The binder covers a largely helical face of a STAS domain-containing protein from an unclassified Streptomyces, where exposed hydrophobic side chains lie among polar and charged ones. It is a 117-residue nanobody, numbered sequentially along the chain rather than by an antibody scheme. All structures here are predictions, and the binding outcomes are computed from them, not measured.

Target: MSRSEGAGEAVVTRPRAAGSVWVIALRGEFDFESSPGVDEAITQALRTDSSPIVFDVTEVGFCDSQLLGSLLRAARERHAGLIGAGSLMRRLTEVTGTGHLLVHYADLDSACAALADGPQRG

Starting binder: QVQLQESGGGLVQPGGSLRLSCAASGSISSNYVMGWYRQAPGKQREPVAISFGGDNTDYAEPVKGRFTISRDNAQNKVYLQMNSLKPEDTAVYYCWLFQARTERSSWGQGTQVTVSS

Structure prediction before any mutation:
């Protein structure tokens, strides 16, 4: 994968454990060519255990709808949340009406607290 | 700017089917969010079916299993197949597109779907 300088190249971390959740961090600009890396990280978390997933999108610049689609696919299989969303990601969840599946949290601690309640949240 | 034009609405009996089409001016990118919204009399416009590109879709709960969205980027079209229609599906249906790079929505004129015996 070639790298461009700054926030342009898409980077997806492996899932890391953080309390009761998996955290997957994303950085840079995301388009169609970035989808396999996102899907692989999600699959790794899903195969490891049943813990919820927090997507840290703090350092995401541009993203297209395919990123949101991948995150929603994960949210259908596991409780999931977003932290660090900029205006574009918030706009995408608003215009698509998907904020109930991928809830925005203020920070990781808030997400962990909410997601630890598990399936009883409705 | 992308312009959207719906067709395929009409009057149909309960249990019937309709297929809505939406033609877009210019090429439809796989990166566009596209979909269908509806607005019943006295209600707010609500999402019905959304295509995020690739094979990722989302449906409003009342239409799951009955409605199917599809897109044909080569023909610059998006479709909504509506089966097992119910009176509560009566609404104006709008084709919709969102372009992430400009953060702009485009809306069609709307097409009336009426489900009545």

Mutations always refer to the binder, and each variant is compared with the baseline, the best design so far.

## N56D and S105G

In the N56D/S105G variant, the binder's predicted hold on the target is far weaker. In the baseline, CDR2 residue N56 rests on target G69 and hydrogen-bonds to R73, while S105 in CDR3 only grazes target R91. Aspartate might seem a good partner for arginine, but the variant has no reliable docked arrangement, and neither mutation can be blamed individually.

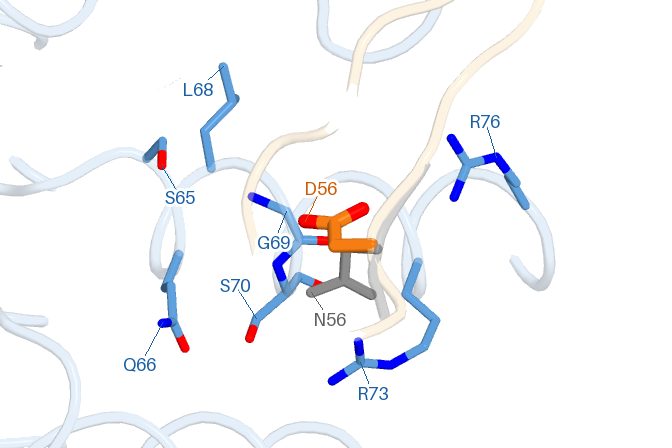
N56D, laid onto the earlier design's pose near target G69 and R73, with the old side chain gray, the new one orange and target residues blue. Only one of the repeated predictions is pictured each time, with dashes for its possible hydrogen bonds; some don't hold up in repeat predictions, and the text doesn't count them.

## D58E and F98Q

Our calculations indicate that D58E with F98Q strongly disfavors complex formation. D58 in CDR2 forms a salt bridge with target R76, and F98 in CDR3 lies against target R91, L92 and V95. Glutamate keeps the charge at a longer reach, while glutamine puts a polar amide on a greasy patch. Either could be costly, and the variant cannot be placed with confidence.

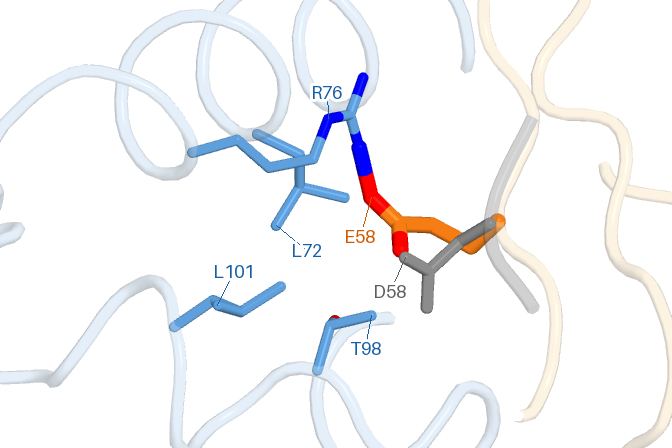
D58E beside target L72, R76, T98 and L101.

## F98Y and A100R

What F98Y with A100R produces is much weaker predicted binding. Tyrosine adds a hydroxyl to the ring by target V95, and arginine replaces a small CDR3 side chain touching target F62 and L88. No convincing complex emerges. A long, charged residue on that hydrophobic spot is a plausible cause, though the pair does not isolate it.

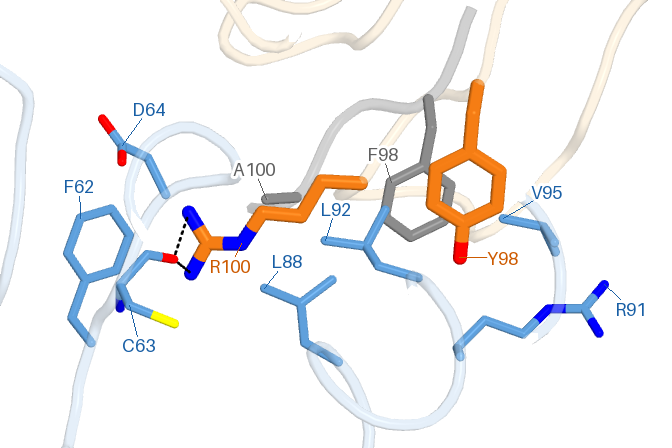
F98Y and A100R among target F62, L88, R91, L92 and V95.

## F52K

In silico, F52K should sharply lower affinity. F52 in CDR2 nestles against target S65, L68, G69, L72 and T96, and its backbone hydrogen-bonds to S65. With lysine there is no dependable binding mode, probably because burying a charge in this mostly nonpolar site costs too much.

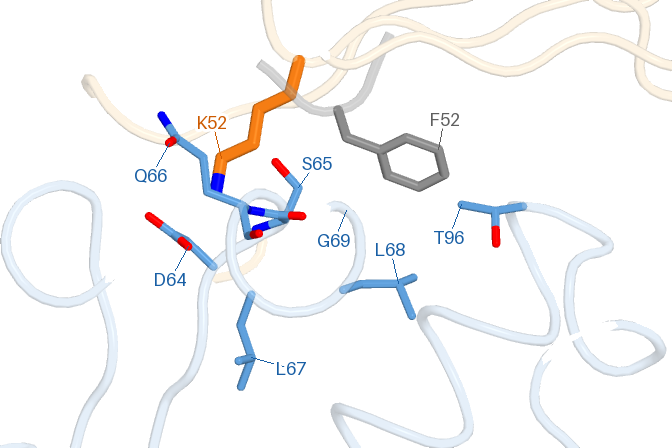
F52K, laid onto the earlier design's pose near target S65, L68, G69 and T96.

## A100L

With A100L, the binder's modelled grip is stronger. Leucine keeps alanine's contacts with target F62 and L88 and extends to D64 and S65, apparently filling vacant space without adding charge. Elsewhere, binder N31 gains target F62 and binder I50 gains T96, while binder V33 loses its packing with S65. A100L joins the baseline.

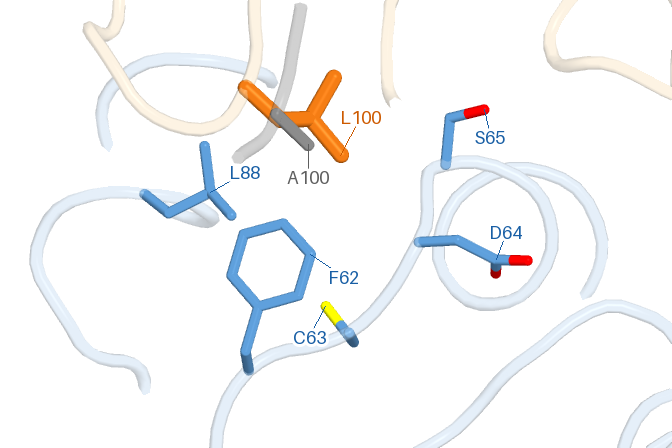
A100L with target F62, D64, S65 and L88.

## N56Q

Our calculations rate N56Q as roughly neutral for complex formation. Asparagine hydrogen-bonds to target R73 and the Q66 backbone. The longer glutamine bonds to S70 instead, leaning on Q66 and still on G69, while binder N31 loses target D64. This looks like an even trade, and the baseline stands.

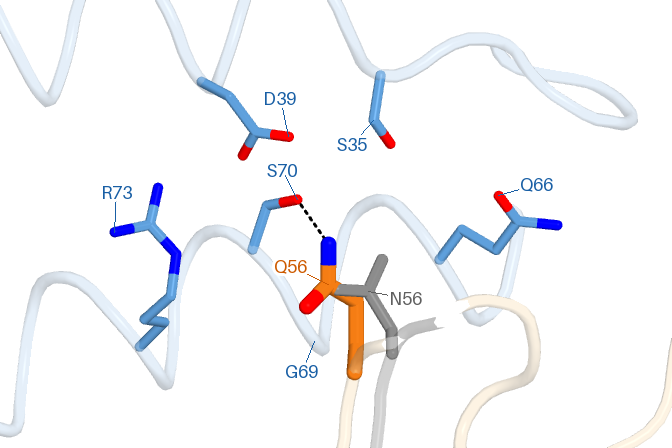
N56Q near target Q66, G69, S70 and R73.

## N31Q and F52V

N31Q with F52V leaves predicted binding essentially unaltered. In CDR1, residue 31 exchanges contact with target F62 and D64 for hydrogen bonds to S65. Valine at 52 still touches target S65 and L68, but loses G69, L72 and the backbone bond to S65. Gains and losses may cancel, and neither mutation is kept.

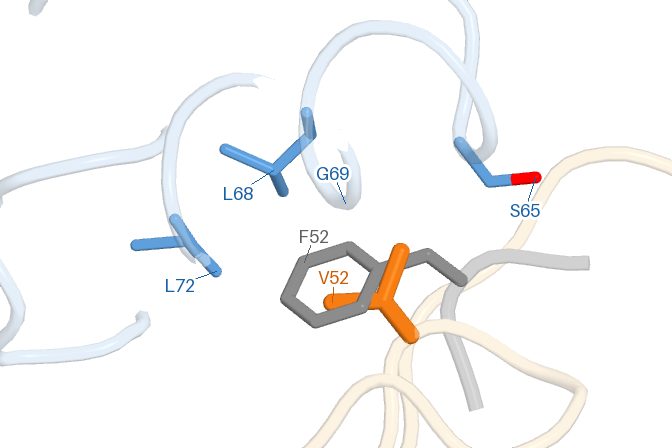
F52V facing target S65, L68, G69 and L72.

## F52L and G53D

In silico, F52L with G53D should make little difference to affinity. Leucine retains target L68 and the backbone bond to S65, but gives up packing with S65, G69 and L72. D53 settles against target Q66, which glycine only brushes, and binder N31 loses target D64. The baseline stays, though an aromatic ring at 52 appears dispensable.

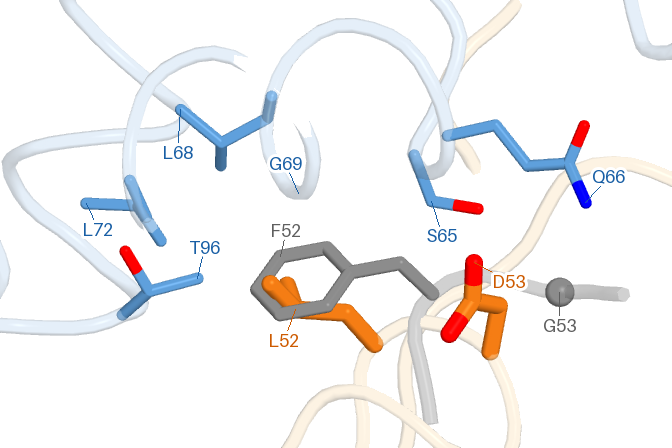
F52L and G53D near target S65, Q66, L68 and L72.

## N56Q and D58Q

In the N56Q/D58Q variant, the predicted hold is stronger. Q56 stays on target G69 without asparagine's hydrogen bonds. Q58 replaces the salt bridge to target R76 with a hydrogen bond and also reaches T98, while binder N31 loses target D64. Since N56Q alone is about neutral, the gain likely comes from D58Q or the combination. Both are carried forward.

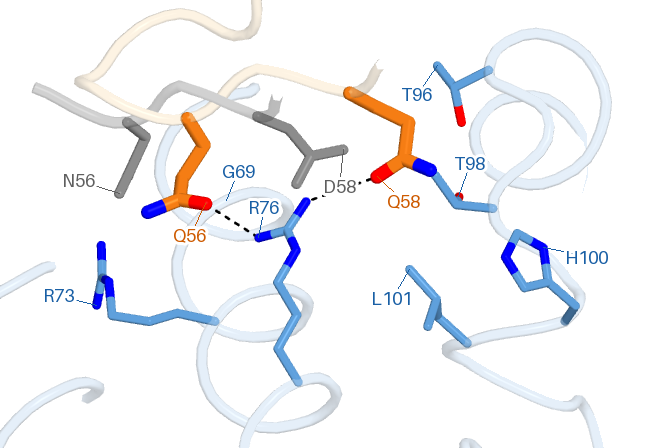
N56Q and D58Q with target G69, R73, R76 and T98.

## G53L and L100I

Our calculations indicate that G53L with L100I disfavors the complex. L53 gains contact with target Q66 and a backbone bond to S65. I100 keeps target F62, D64, S65 and L88 but misses L92, which leucine reaches in this baseline. Isoleucine's earlier branch may fit less well, or CDR2 may miss glycine's flexibility.

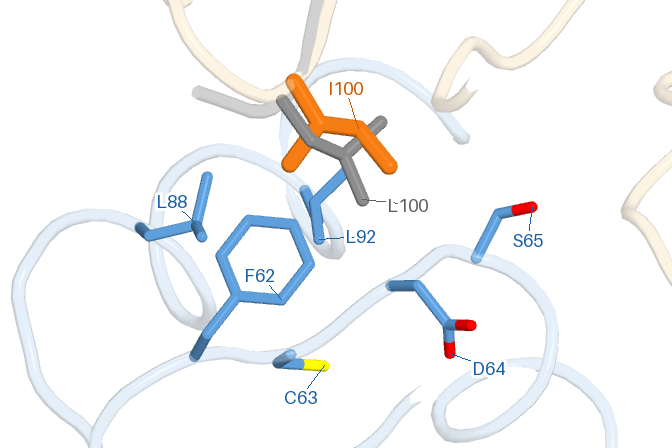
L100I beside target F62, D64, S65, L88 and L92.

## N31T

What N31T produces is weaker predicted binding. Residue 31 gives up target F62 for a backbone hydrogen bond to S65. Binder F52 gains target G69, but binder Q58 loses T98. The contacts offer no clear explanation, as Q31 also trades away F62 in a variant that holds level.

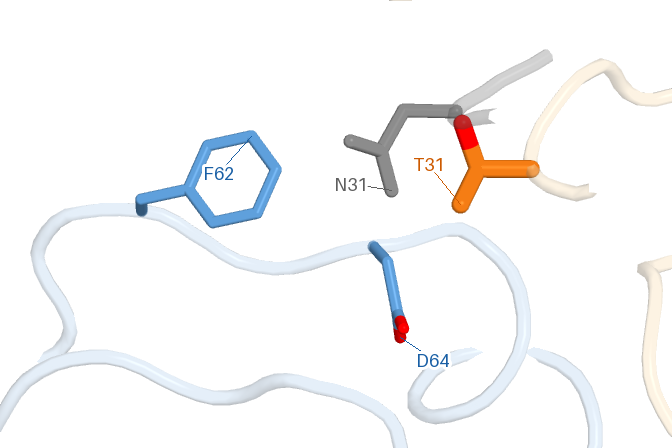
N31T near target F62 and D64.

## F52E

In silico, F52E should lower affinity greatly. The baseline's phenylalanine sits against target L68, L72 and T96, and with glutamate no credible docked structure remains. Together with F52K, this suggests that the site rejects charge of either sign.

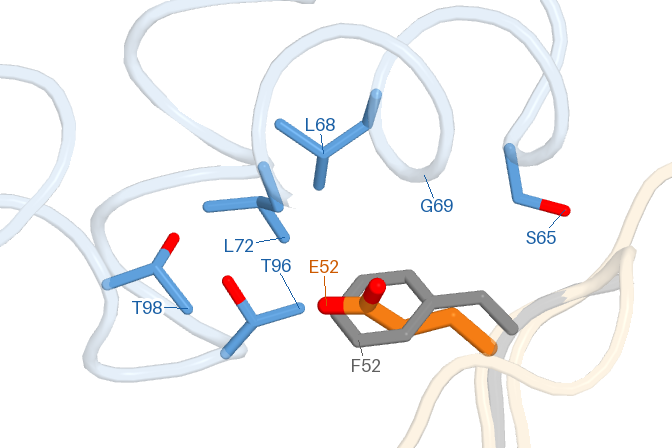
F52E facing target L68, L72 and T96.

## F52I

With F52I, the computed hold on the target is stronger. Isoleucine touches the same target residues as phenylalanine: L68, L72 and T96. The gains are nearby, where the backbone of binder G54 bonds to target Q66 and R73, and binder Q56 meets R73. A more compact hydrophobe may let CDR2 seat better, although valine and leucine bring no net gain in their paired variants. F52I enters the baseline.

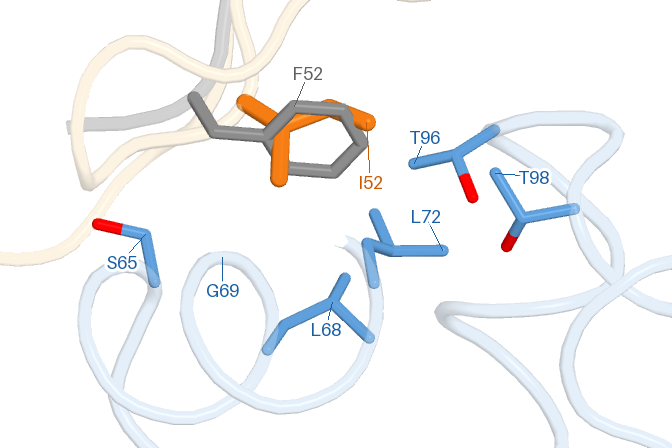
F52I against target L68, L72 and T96.

## Y32R and E103F

Our calculations have Y32R with E103F disfavoring complex formation. CDR1 residue 32 only skims target S65, as either tyrosine or arginine. In CDR3, F103 touches target S87 and L88 but lacks glutamate's hydrogen bond to S87. The ring may be an awkward shape here, or the change at 32 may disturb CDR1.

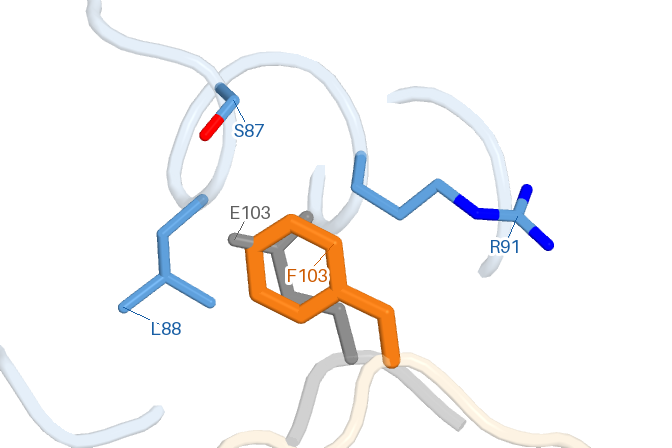
E103F beside target S87, L88 and R91.

## F98Y and R104K

F98Y with R104K gives much the same predicted binding, so neither is adopted. Tyrosine keeps target L92 and V95 but loses R91, and CDR3 residue 104 has no consistent target contact either way. Tolerance of Y98 here points toward A100R as the trouble in the earlier pair, although the baseline has since changed.

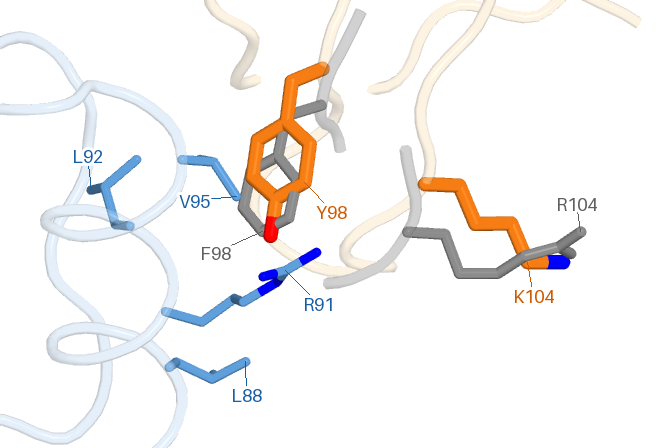
F98Y and R104K, with target L88, R91, L92 and V95.

## V33L and E103L

In silico, V33L with E103L should raise affinity. In CDR1, leucine 33 reaches target S65 and L68, where valine hardly meets S65. L103 leaves target S87 and L88 to lie along R91, presumably on its aliphatic stem, so the S87 bond is evidently not essential. Binder S30 gains backbone hydrogen bonds with target S65, while binder F98 loses L92. Both mutations are kept, and their contributions cannot be separated.

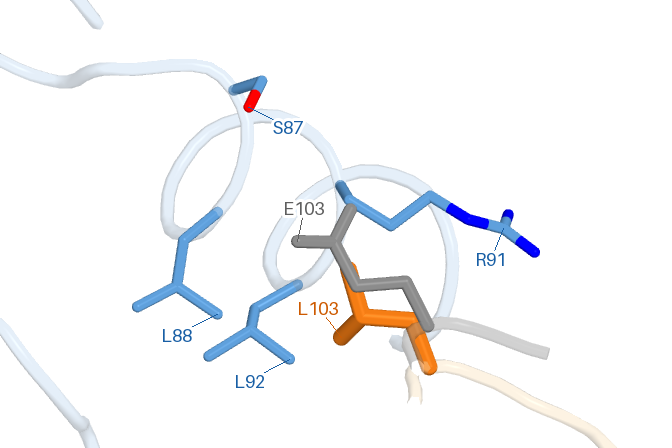
E103L near target S87, L88, R91 and L92.

## What the target wants

The best design carries V33L, F52I, N56Q, D58Q, A100L and E103L. It has a confidently modelled interface and is predicted to bind far better than the starting nanobody.

Final binder: QVQLQESGGGLVQPGGSLRLSCAASGSISSNYLMGWYRQAPGKQREPVAISIGGDQTQYAEPVKGRFTISRDNAQNKVYLQMNSLKPEDTAVYYCWLFQLRTLRSSWGQGTQVTVSS

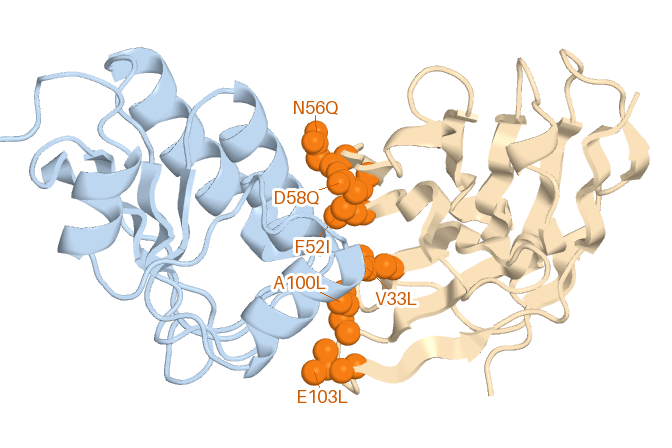
The whole final complex, with the target pale blue, the binder pale orange and side chains that differ from the start as orange spheres.

The predictions favor aliphatic side chains at two binder positions: isoleucine at 52, against target L68 and T96, and leucine at 100, against target F62 and L92. Leucines at 33 and 103 help as a pair. Binder W96 and F98 cover target V95, and tyrosine appears acceptable at 98.

At the polar edge, the models favor glutamines at binder 56 and 58, both hydrogen-bonding to target R76, so that arginine needs no acidic partner. Binder S30, G53 and G54 supply backbone bonds to target S65 and Q66, and binder R101 forms a salt bridge with target E29.

Above all, the predictions argue against charge at binder 52, and less directly against arginine at 100. Threonine at 31 is also disfavored. N56D/S105G, D58E/F98Q, G53L/L100I and Y32R/E103F are best avoided as combinations, since their individual effects remain unresolved.